# Designing a nanobody against a DUF6906 family protein

The target is a DUF6906 family protein from Bacillaceae.

Target sequence: MTARTIRLKHLNKNGRPVGYFGFFNNMKHLKEIFERHGIDQHTLVQPVLIEGVEISSDRIQDMFSQLNKIIVPKREESGPVKHGKVPTKKQKEAMQKAGLDPKNWLVVKNLTGELHLVNRETPSKKRVVPA

Starting nanobody, numbered sequentially along the chain: QVQLQESGGGLVQAGGSLRLSCAASGITSTEYLSAWYRQTPGKQRERIAIIGRGEPPFYVDSVKGRFTISRDDAKNTMYLQMNSLIPEDTAVYYCNLILFEYYREHHFWGRGTQVTVSS

Here is the predicted structure of the unmutated complex.
């Protein structure tokens, strides 16, 4: 299965258009992306490009017809991130040294010499930085 | 101008490991896709791994479980960890960076690095 690029815009929770540029390897993966970013028929802003080629409105409707048949488990996305803690001042400094914005990350483990982080907006996004 | 510099290739025995690195310069955003391709003589380049910002990577079946792509957005560097190498992995490996600008994909490529796996 070959991954395909996708470019689109969608309305965020404030109603403003934001861009997304990524890839998907199958329709289940595309569904997971759309659920994570709040992309549906009502928030999507055309055009949509797949492999750099704009797809028609009819093909966009077919895409959503296929996606609406797919169920993505939500519990895996909300695993241990619910137990992450807001970083301390010292931990924020360590994140900044590693080039991360401390506002976007929660601390899930504080080990000797390592901070284990999870992204607030994308719970599957994890990092380890020196402490 | 975006430039990519690859390192880490070489000769290795079957079962061994190598770590390829690709340092990118001239990038003003982390909103790009990173990929590794490989090419054997007489064949087209094959995308073997791809990673986006904050998303799980994708691998072709022939390398899945053995290769790991990653990126360090703070350094604009991406990596390919290659474990359990076999002679069929012998190829020139290319780093690829994909930007989206003005309704088009723009591909940038490294020069390639030779990986040779001996039996």
């Amino acid at each position: 299965m070959t991954a395909r690029t996708i470019r689109l815009k969608h309305l965020n929770k404030n109603g403003r258009p934001v861009g997304y540029f990524g890839f998907f390897n199958n329709m289940k993966h595309l569904k997971e992306i759309f659920e994570r970013h709040g992309i549906d028929q009502h928030t999507l802003v055309q055009p949509v490009l797949i492999e750099g080629v704009e797809i028609s409105s009819d093909r966009i409707q077919d895409m959503f017809s296929q996606l609406n048949k797919i169920i993505v488990p939500k519990r895996e996305e909300s695993g241990p991130v619910k137990h992450g803690k807001v970083p301390t001042k010292k931990q924020k400094e360590a994140m900044q040294k590693a080039g991360l914005d401390p506002k976007n990350w929660l601390v899930v483990k504080n080990l000797t010499g390592e901070l284990h982080l999870v992204n607030r907006e994308t719970p599957s996004k994890k990092r380890v930085v020196p402490a | 101008q975006v430039q990519l510099q690859e390192s880490g290739g070489g000769l290795v025995q079957a079962g061994g490991s190598l770590r390829l690195s690709c340092a990118a310069s001239g990038i003003t955003s982390t909103e790009y896709l990173s990929a590794w391709y490989r090419q054997t003589p007489g064949k087209q380049r094959e995308r073997i791994a791809i990673i986006g910002r904050g998303e799980p990577p994708f691998y072709v079946d022939s390398v899945k479980g053995r290769f790991t792509i990653s990126r360090d957005d703070a350094k604009n560097t991406m990596y390919l960890q290659m474990n359990s190498l076999i002679p069929e992995d012998t190829a020139v490996y290319y780093c690829n960076l994909i930007l989206f600008e003005y309704y088009r994909e723009h591909h940038f490529w490294g020069r390639g690095t030779q990986v040779t796996v001996s039996s």

Every structure and outcome here is computed, and none comes from a binding experiment.

## Round 1: E31M and F100W

What happens when the starting nanobody takes E31M in CDR1 and F100W in CDR3?

Prediction: The pair is expected to hurt, leaving the starting design as the current lead. Binder Phe100 rests against target Arg7, Phe21 and Leu49, whereas the larger tryptophan meets Gly19 and Phe21 in a shifted pose. Binder Met31 makes no lasting contact, and Glu105 stops packing against target Gly52. The bigger ring may fit less well, though neither mutation is tested alone.

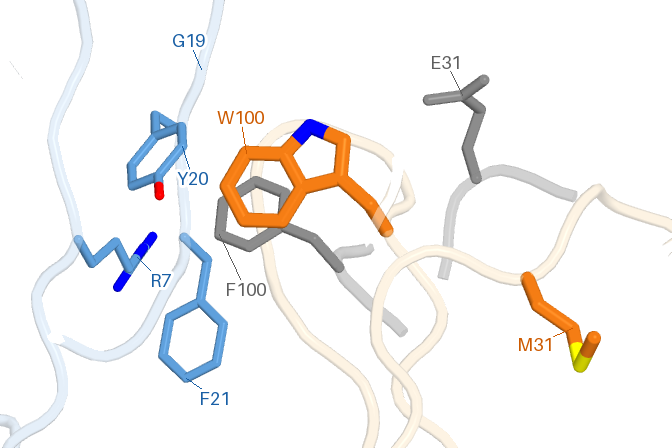
F100W and E31M near target Arg7, Gly19, Tyr20 and Phe21, with old side chains gray, new ones orange and target residues blue. Each close-up shows one of several predicted models, with close polar atoms joined by dashes; a bond that most other predictions lack is treated as absent in the text.

## Round 2: G54S and E55F

How do the neighboring CDR2 mutations G54S and E55F fare?

Prediction: They are predicted to be severely deleterious and are dropped. Binder Gly54 has no stable partner, but Glu55 hydrogen-bonds to target Tyr20 and His37 and forms a salt bridge with Arg36. Phenylalanine can make none of these bonds, which may explain why the variant cannot be placed reliably on the target.

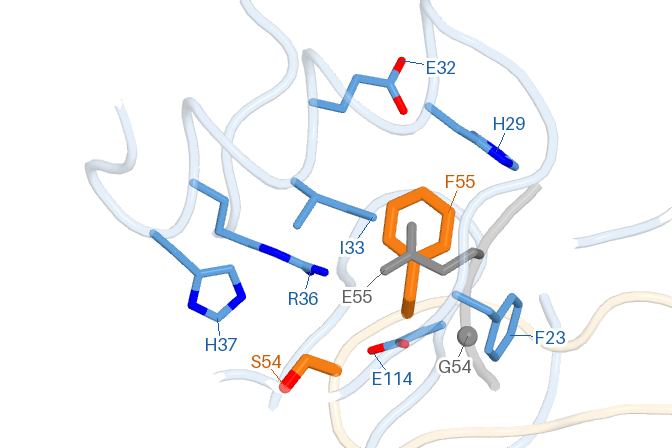
E55F and G54S, with target residues including Phe23, His29, Arg36 and His37.

## Round 3: L33Y

What does L33Y in CDR1 do on its own?

Prediction: It is predicted to diminish binding sharply, so leucine stays. Binder Leu33 sits against target Thr5, Phe21 and Gly22. No credible pose emerges with tyrosine, suggesting that its long, hydroxyl-tipped ring does not fit that space.

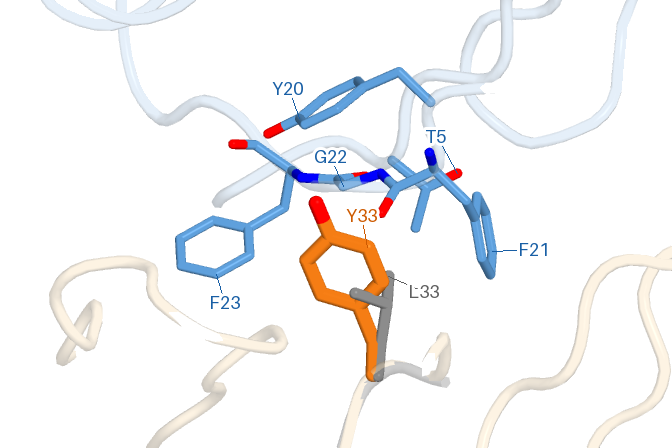
L33Y beside target Thr5 and Tyr20 through Phe23.

## Round 4: G52F, P56L and L99D

What follows from G52F and P56L in CDR2, with L99D in CDR3?

Prediction: The set is expected to hurt badly and is discarded. In the current lead, binder Gly52 and Pro56 graze target Phe23, and binder Leu99 grazes target Phe21. The variant has no dependable pose. Added bulk, an altered loop shape or a charge beside an aromatic surface could each be responsible.

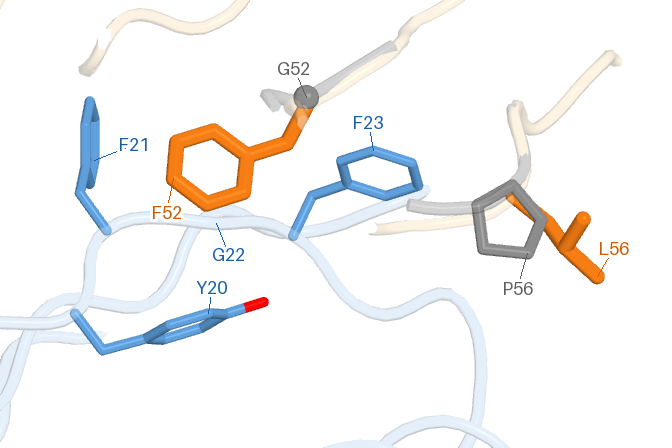
P56L and G52F near target Tyr20 through Phe23.

## Round 5: T30D and R53K

How does the nanobody respond to T30D in CDR1 and R53K in CDR2?

Prediction: The pair is predicted to be neutral and is not carried forward. Neither position holds a steady contact with the target before or after, which probably explains the tolerance.

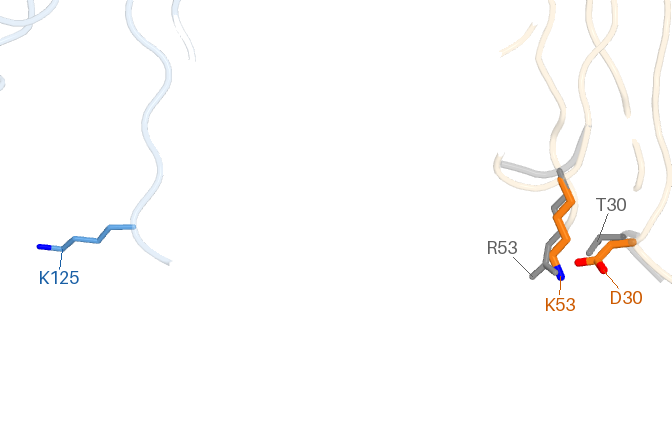
R53K and T30D, with target Lys125.

## Round 6: E105D

What is the effect of shortening an acidic CDR3 side chain with E105D?

Prediction: The mutation is predicted to be very harmful, and the current lead stands. Binder Glu105 hydrogen-bonds to target Thr5 and the backbone of target Gly52, packing against both and against Phe21. Aspartate keeps the charge but may be too short for those bonds in this arrangement, and the variant finds no reliable pose.

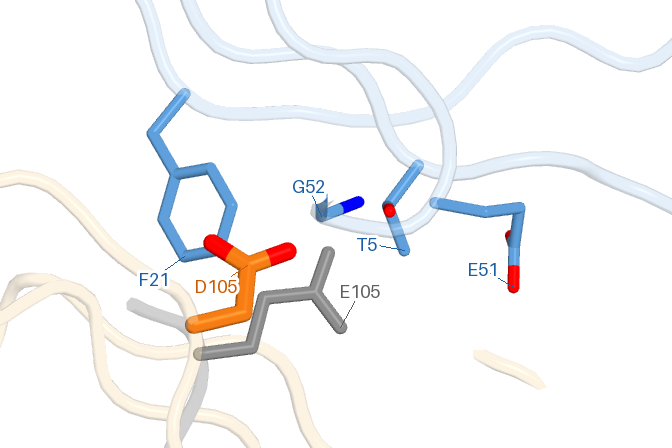
E105D among target Thr5, Phe21, Glu51 and Gly52.

## Round 7: L33Y, I98F and F100Q

What if L33Y comes with the CDR3 mutations I98F and F100Q?

Prediction: Together they are predicted to diminish binding greatly, and none is kept. Binder Leu33, Ile98 and Phe100 all press on target Phe21. Enlarging two and making the third polar plausibly disrupts this hydrophobic cluster, and no convincing complex results. L33Y does comparable damage alone, so the other two cannot be judged separately.

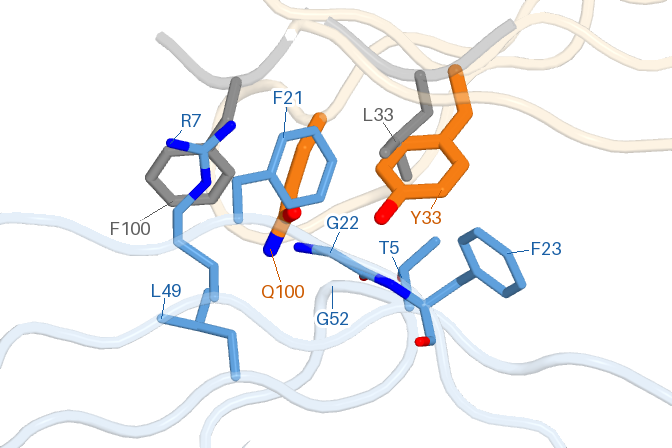
L33Y and F100Q, with target residues including Thr5, Arg7, Phe21 and Leu49.

## Round 8: L33T, I50L and E105S

How do L33T, I50L and E105S, one in each CDR, affect the design?

Prediction: The trio is predicted to be strongly deleterious and is set aside, with no trustworthy pose. Threonine offers less hydrophobic surface than binder Leu33 presents to target Phe21, and leucine changes the branching where binder Ile50 meets target Phe23. Serine probably cannot span the hydrogen bonds of binder Glu105. Any of these may contribute.

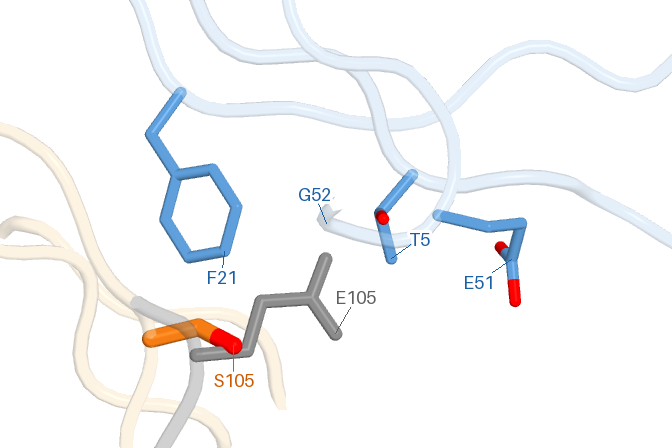
E105S near target Thr5, Phe21, Glu51 and Gly52.

## Round 9: F58Y

What comes of adding a hydroxyl in CDR2 through F58Y?

Prediction: This is predicted to be harmless, but the current lead is retained. Like phenylalanine, binder Tyr58 lies against target Ala3, Phe23 and Asn25. It exchanges packing on target Thr2 for a hydrogen bond to the Met1 backbone, apparently an even trade.

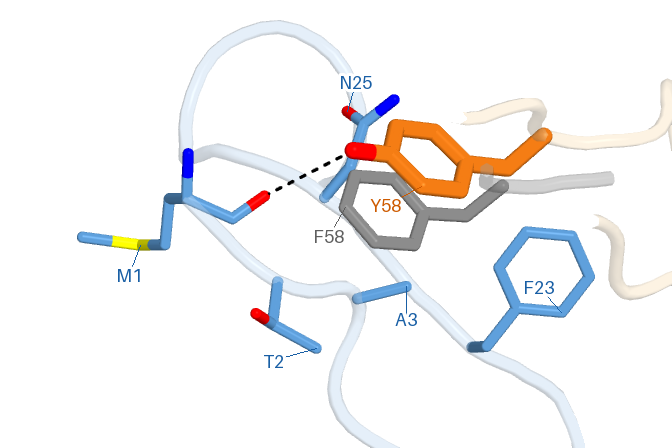
F58Y beside target Met1, Thr2, Ala3, Phe23 and Asn25.

## Round 10: Y103R

What happens when Y103R puts a positive charge in CDR3?

Prediction: A neutral effect is expected, and tyrosine stays. Either side chain only brushes target Leu49, so there seems to be little to lose or gain in this pose.

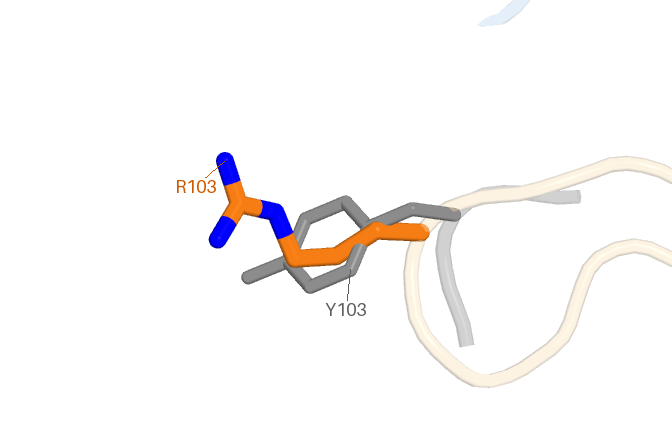
Y103R, with no target residue close enough to draw.

## Round 11: Y32T and R53S

How does the design fare with Y32T in CDR1 and R53S in CDR2?

Prediction: The pair is predicted to be beneficial, and this variant becomes the current lead. Binder position 32 has no steady contact before or after. Arg53 has none either, but the small serine lightly touches target Tyr20 through Phe23. The pose shifts, and binder Glu55 gains packing on target Phe23 and His29, plus a hydrogen bond to His29. Smaller side chains may let the loops settle closer, though the credit cannot be divided.

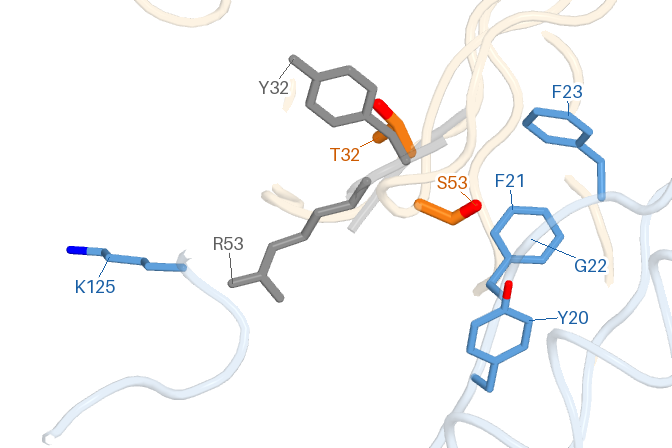
R53S and Y32T, with target Tyr20 through Phe23 and Lys125.

## Round 12: S53T and F100L

What do S53T in CDR2 and F100L in CDR3 do to the current lead?

Prediction: They are expected to hurt substantially and are dropped. As the pose moves, binder Thr53 loses serine's light touch on target Tyr20 through Phe23. Binder Leu100 still meets target Arg7 and Phe21 but misses Leu49. Threonine's extra methyl may obstruct a close approach, and leucine may cover this surface less well than a flat ring.

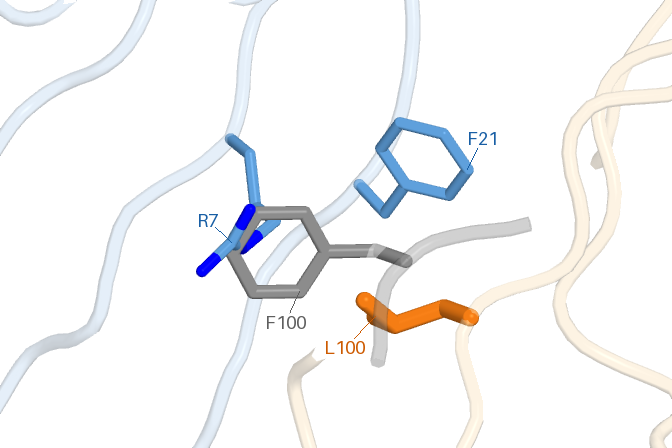
F100L beside target Arg7 and Phe21.

## Round 13: I50T, G52D and L99R

What results from I50T and G52D in CDR2, together with L99R in CDR3?

Prediction: The combination is predicted to be highly harmful, and the current lead holds. Binder Ile50 leans on target Phe23, while binder Gly52 and Leu99 skim target Phe23 and Phe21, respectively. Polar or charged groups beside these rings could shed water without finding partners, though the variant's placement is too uncertain to confirm this.

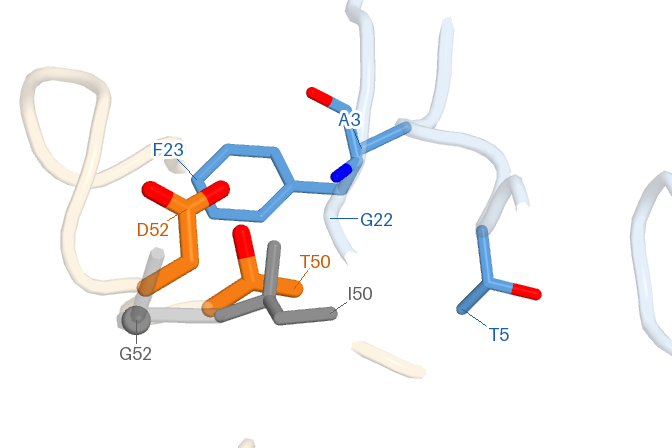
G52D and I50T near target Ala3, Thr5, Gly22 and Phe23.

## Round 14: G52S, S53D and I98V

How do G52S and S53D in CDR2 work out alongside I98V in CDR3?

Prediction: They are predicted to diminish binding markedly and are not kept. In a shifted pose, binder Asp53 and Asp73 form salt bridges with target Arg127, which also comes near the like-charged binder Arg71. Binder Ser52 has no stable contact, and the shorter Val98 scarcely reaches target Phe21. Binder Leu33 loses target Thr5, binder Phe100 loses target Leu49, and binder Glu105 loses its bond to target Gly52. The new salt bridges apparently cannot repay these losses.

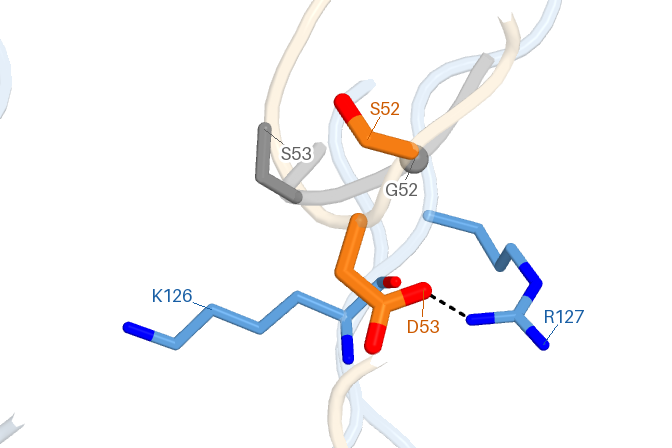
S53D and G52S, with target Lys126 and Arg127.

## Round 15: E31M, F58A and E101D

What is the outcome of E31M in CDR1, F58A in CDR2 and E101D in CDR3?

Prediction: The set is expected to help, and all three enter the current lead. Binder positions 31 and 101 have no lasting contacts before or after. Phe58 lies against target Met1, Thr2, Ala3 and Asn25, whereas alanine touches Phe23 in a shifted pose. Binder Thr32 now meets target Phe21, binder Leu33 gains target Phe23, and binder Ser53 hydrogen-bonds to the target Phe21 backbone. In exchange, binder Phe100 leaves target Leu49, and binder Glu105 gives up its bonds to target Thr5 and Gly52. Removing the ring may permit this reseating, but F58A is not tested alone.

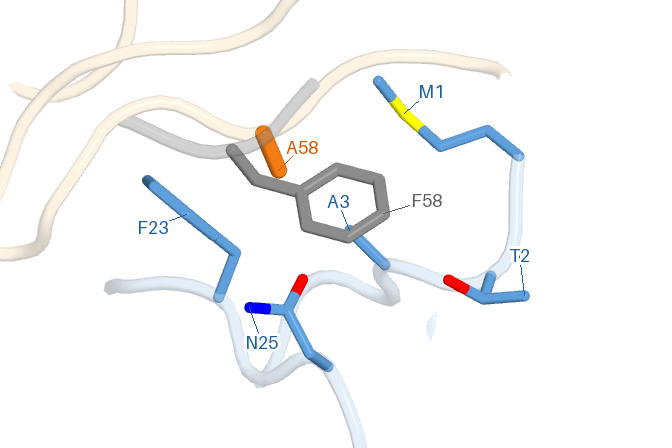
F58A beside target Met1, Thr2, Ala3, Phe23 and Asn25.

## Round 16: E55L, Y59H and Y102W

What do E55L and Y59H in CDR2 bring when paired with Y102W in CDR3?

Prediction: A strongly deleterious effect is predicted, so they are discarded. Binder Glu55 hydrogen-bonds to target His29 and pairs with Arg36, neither of which leucine can do. Binder Tyr102 lies along target Lys9 and Pro17 through Gly19, bonding to the Pro17 backbone, a fit that tryptophan may upset. Binder Tyr59 hardly reaches target Met1. Without a reliable pose for the variant, the cause remains uncertain.

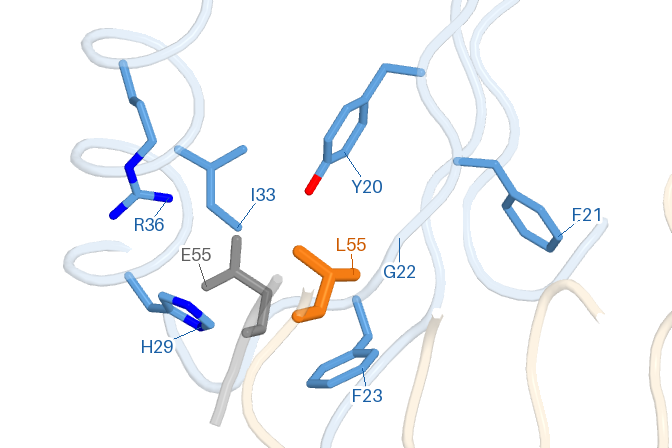
E55L, with target residues including Phe23, His29, Ile33 and Arg36.

## Round 17: G52N, F100L and Y103I

How does the nanobody respond to G52N in CDR2 with F100L and Y103I in CDR3?

Prediction: These mutations are predicted to be harmful and are left out. Binder Asn52 gains packing on target Phe23, as does binder Ile103 on target Pro17 and Val18, which binder Tyr102 relinquishes. Where binder Phe100 covers target Arg7, Gly19, Tyr20 and Phe21, leucine keeps only Tyr20. Binder Ser53 also loses its hydrogen bond. The losses seem to outweigh the gains.

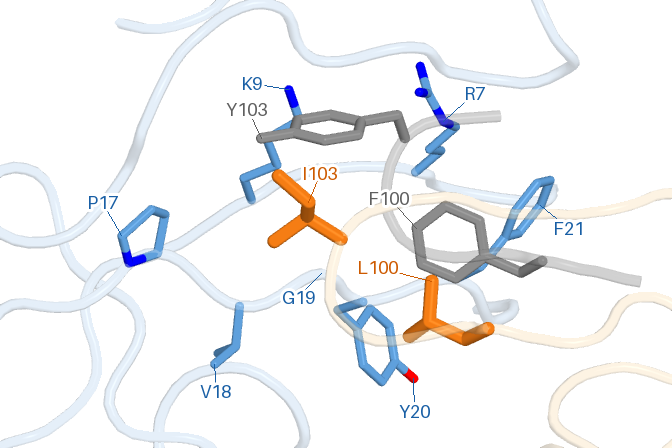
F100L and Y103I near target Arg7, Lys9 and Pro17 through Phe21.

## Round 18: E105D

What does the CDR3 mutation E105D do in the current lead?

Prediction: It is predicted to boost binding and is kept. At binder position 105, both acids pack against target Arg7 and Phe21 and form a salt bridge with Arg7, so the contacts do not explain the gain. The contrast with round 6 probably reflects the changed pose, in which this side chain no longer has to reach target Thr5 and Gly52.

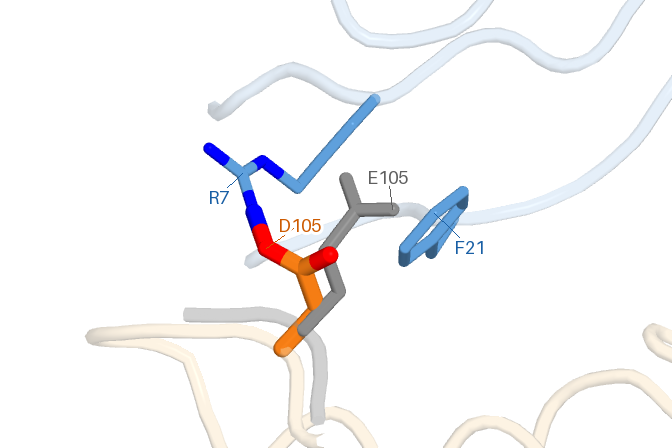
E105D beside target Arg7 and Phe21.

## What the target wants from a binder

The best design carries E31M, Y32T, R53S, F58A, E101D and E105D. Its interface is modelled with confidence, and it is predicted to bind far better than the starting nanobody.

Final sequence: QVQLQESGGGLVQAGGSLRLSCAASGITSTMTLSAWYRQTPGKQRERIAIIGSGEPPAYVDSVKGRFTISRDDAKNTMYLQMNSLIPEDTAVYYCNLILFDYYRDHHFWGRGTQVTVSS

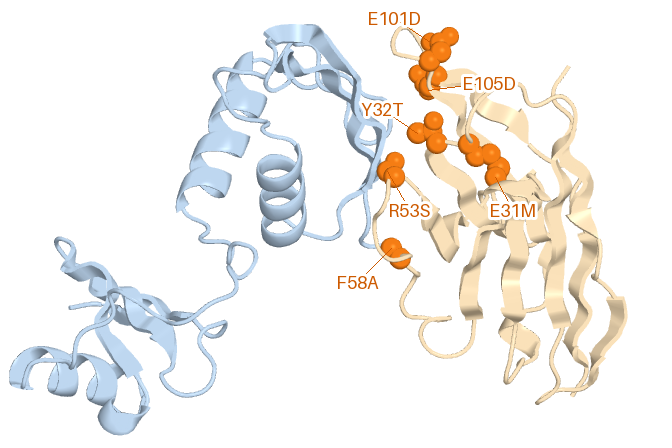
The whole final complex, with the target pale blue, the binder pale orange and side chains that differ from the start as orange spheres.

The predictions favor hydrophobic cover for the target strand bearing Phe21 and Phe23, supplied by aliphatic binder Leu33, Ile50 and Ile98 and the ring of Phe100. Binder Tyr102 extends that cover toward target Lys9 and Pro17. Complementary charges surround it: binder Glu55 with target Arg36, binder Asp105 with target Arg7, and the binder's framework Arg47 with target Glu51.

They also favor small residues at binder positions 32, 53 and 58, with Ser53 bonding to the target backbone, although these arrive only in combinations. The preferred length of the acid at position 105 appears to depend on the pose.

The predictions argue against tyrosine at binder position 33. Less directly, because other mutations come along, they also argue against replacing Gly52 or Phe100, making Glu55 hydrophobic, or putting a charge in place of Leu99.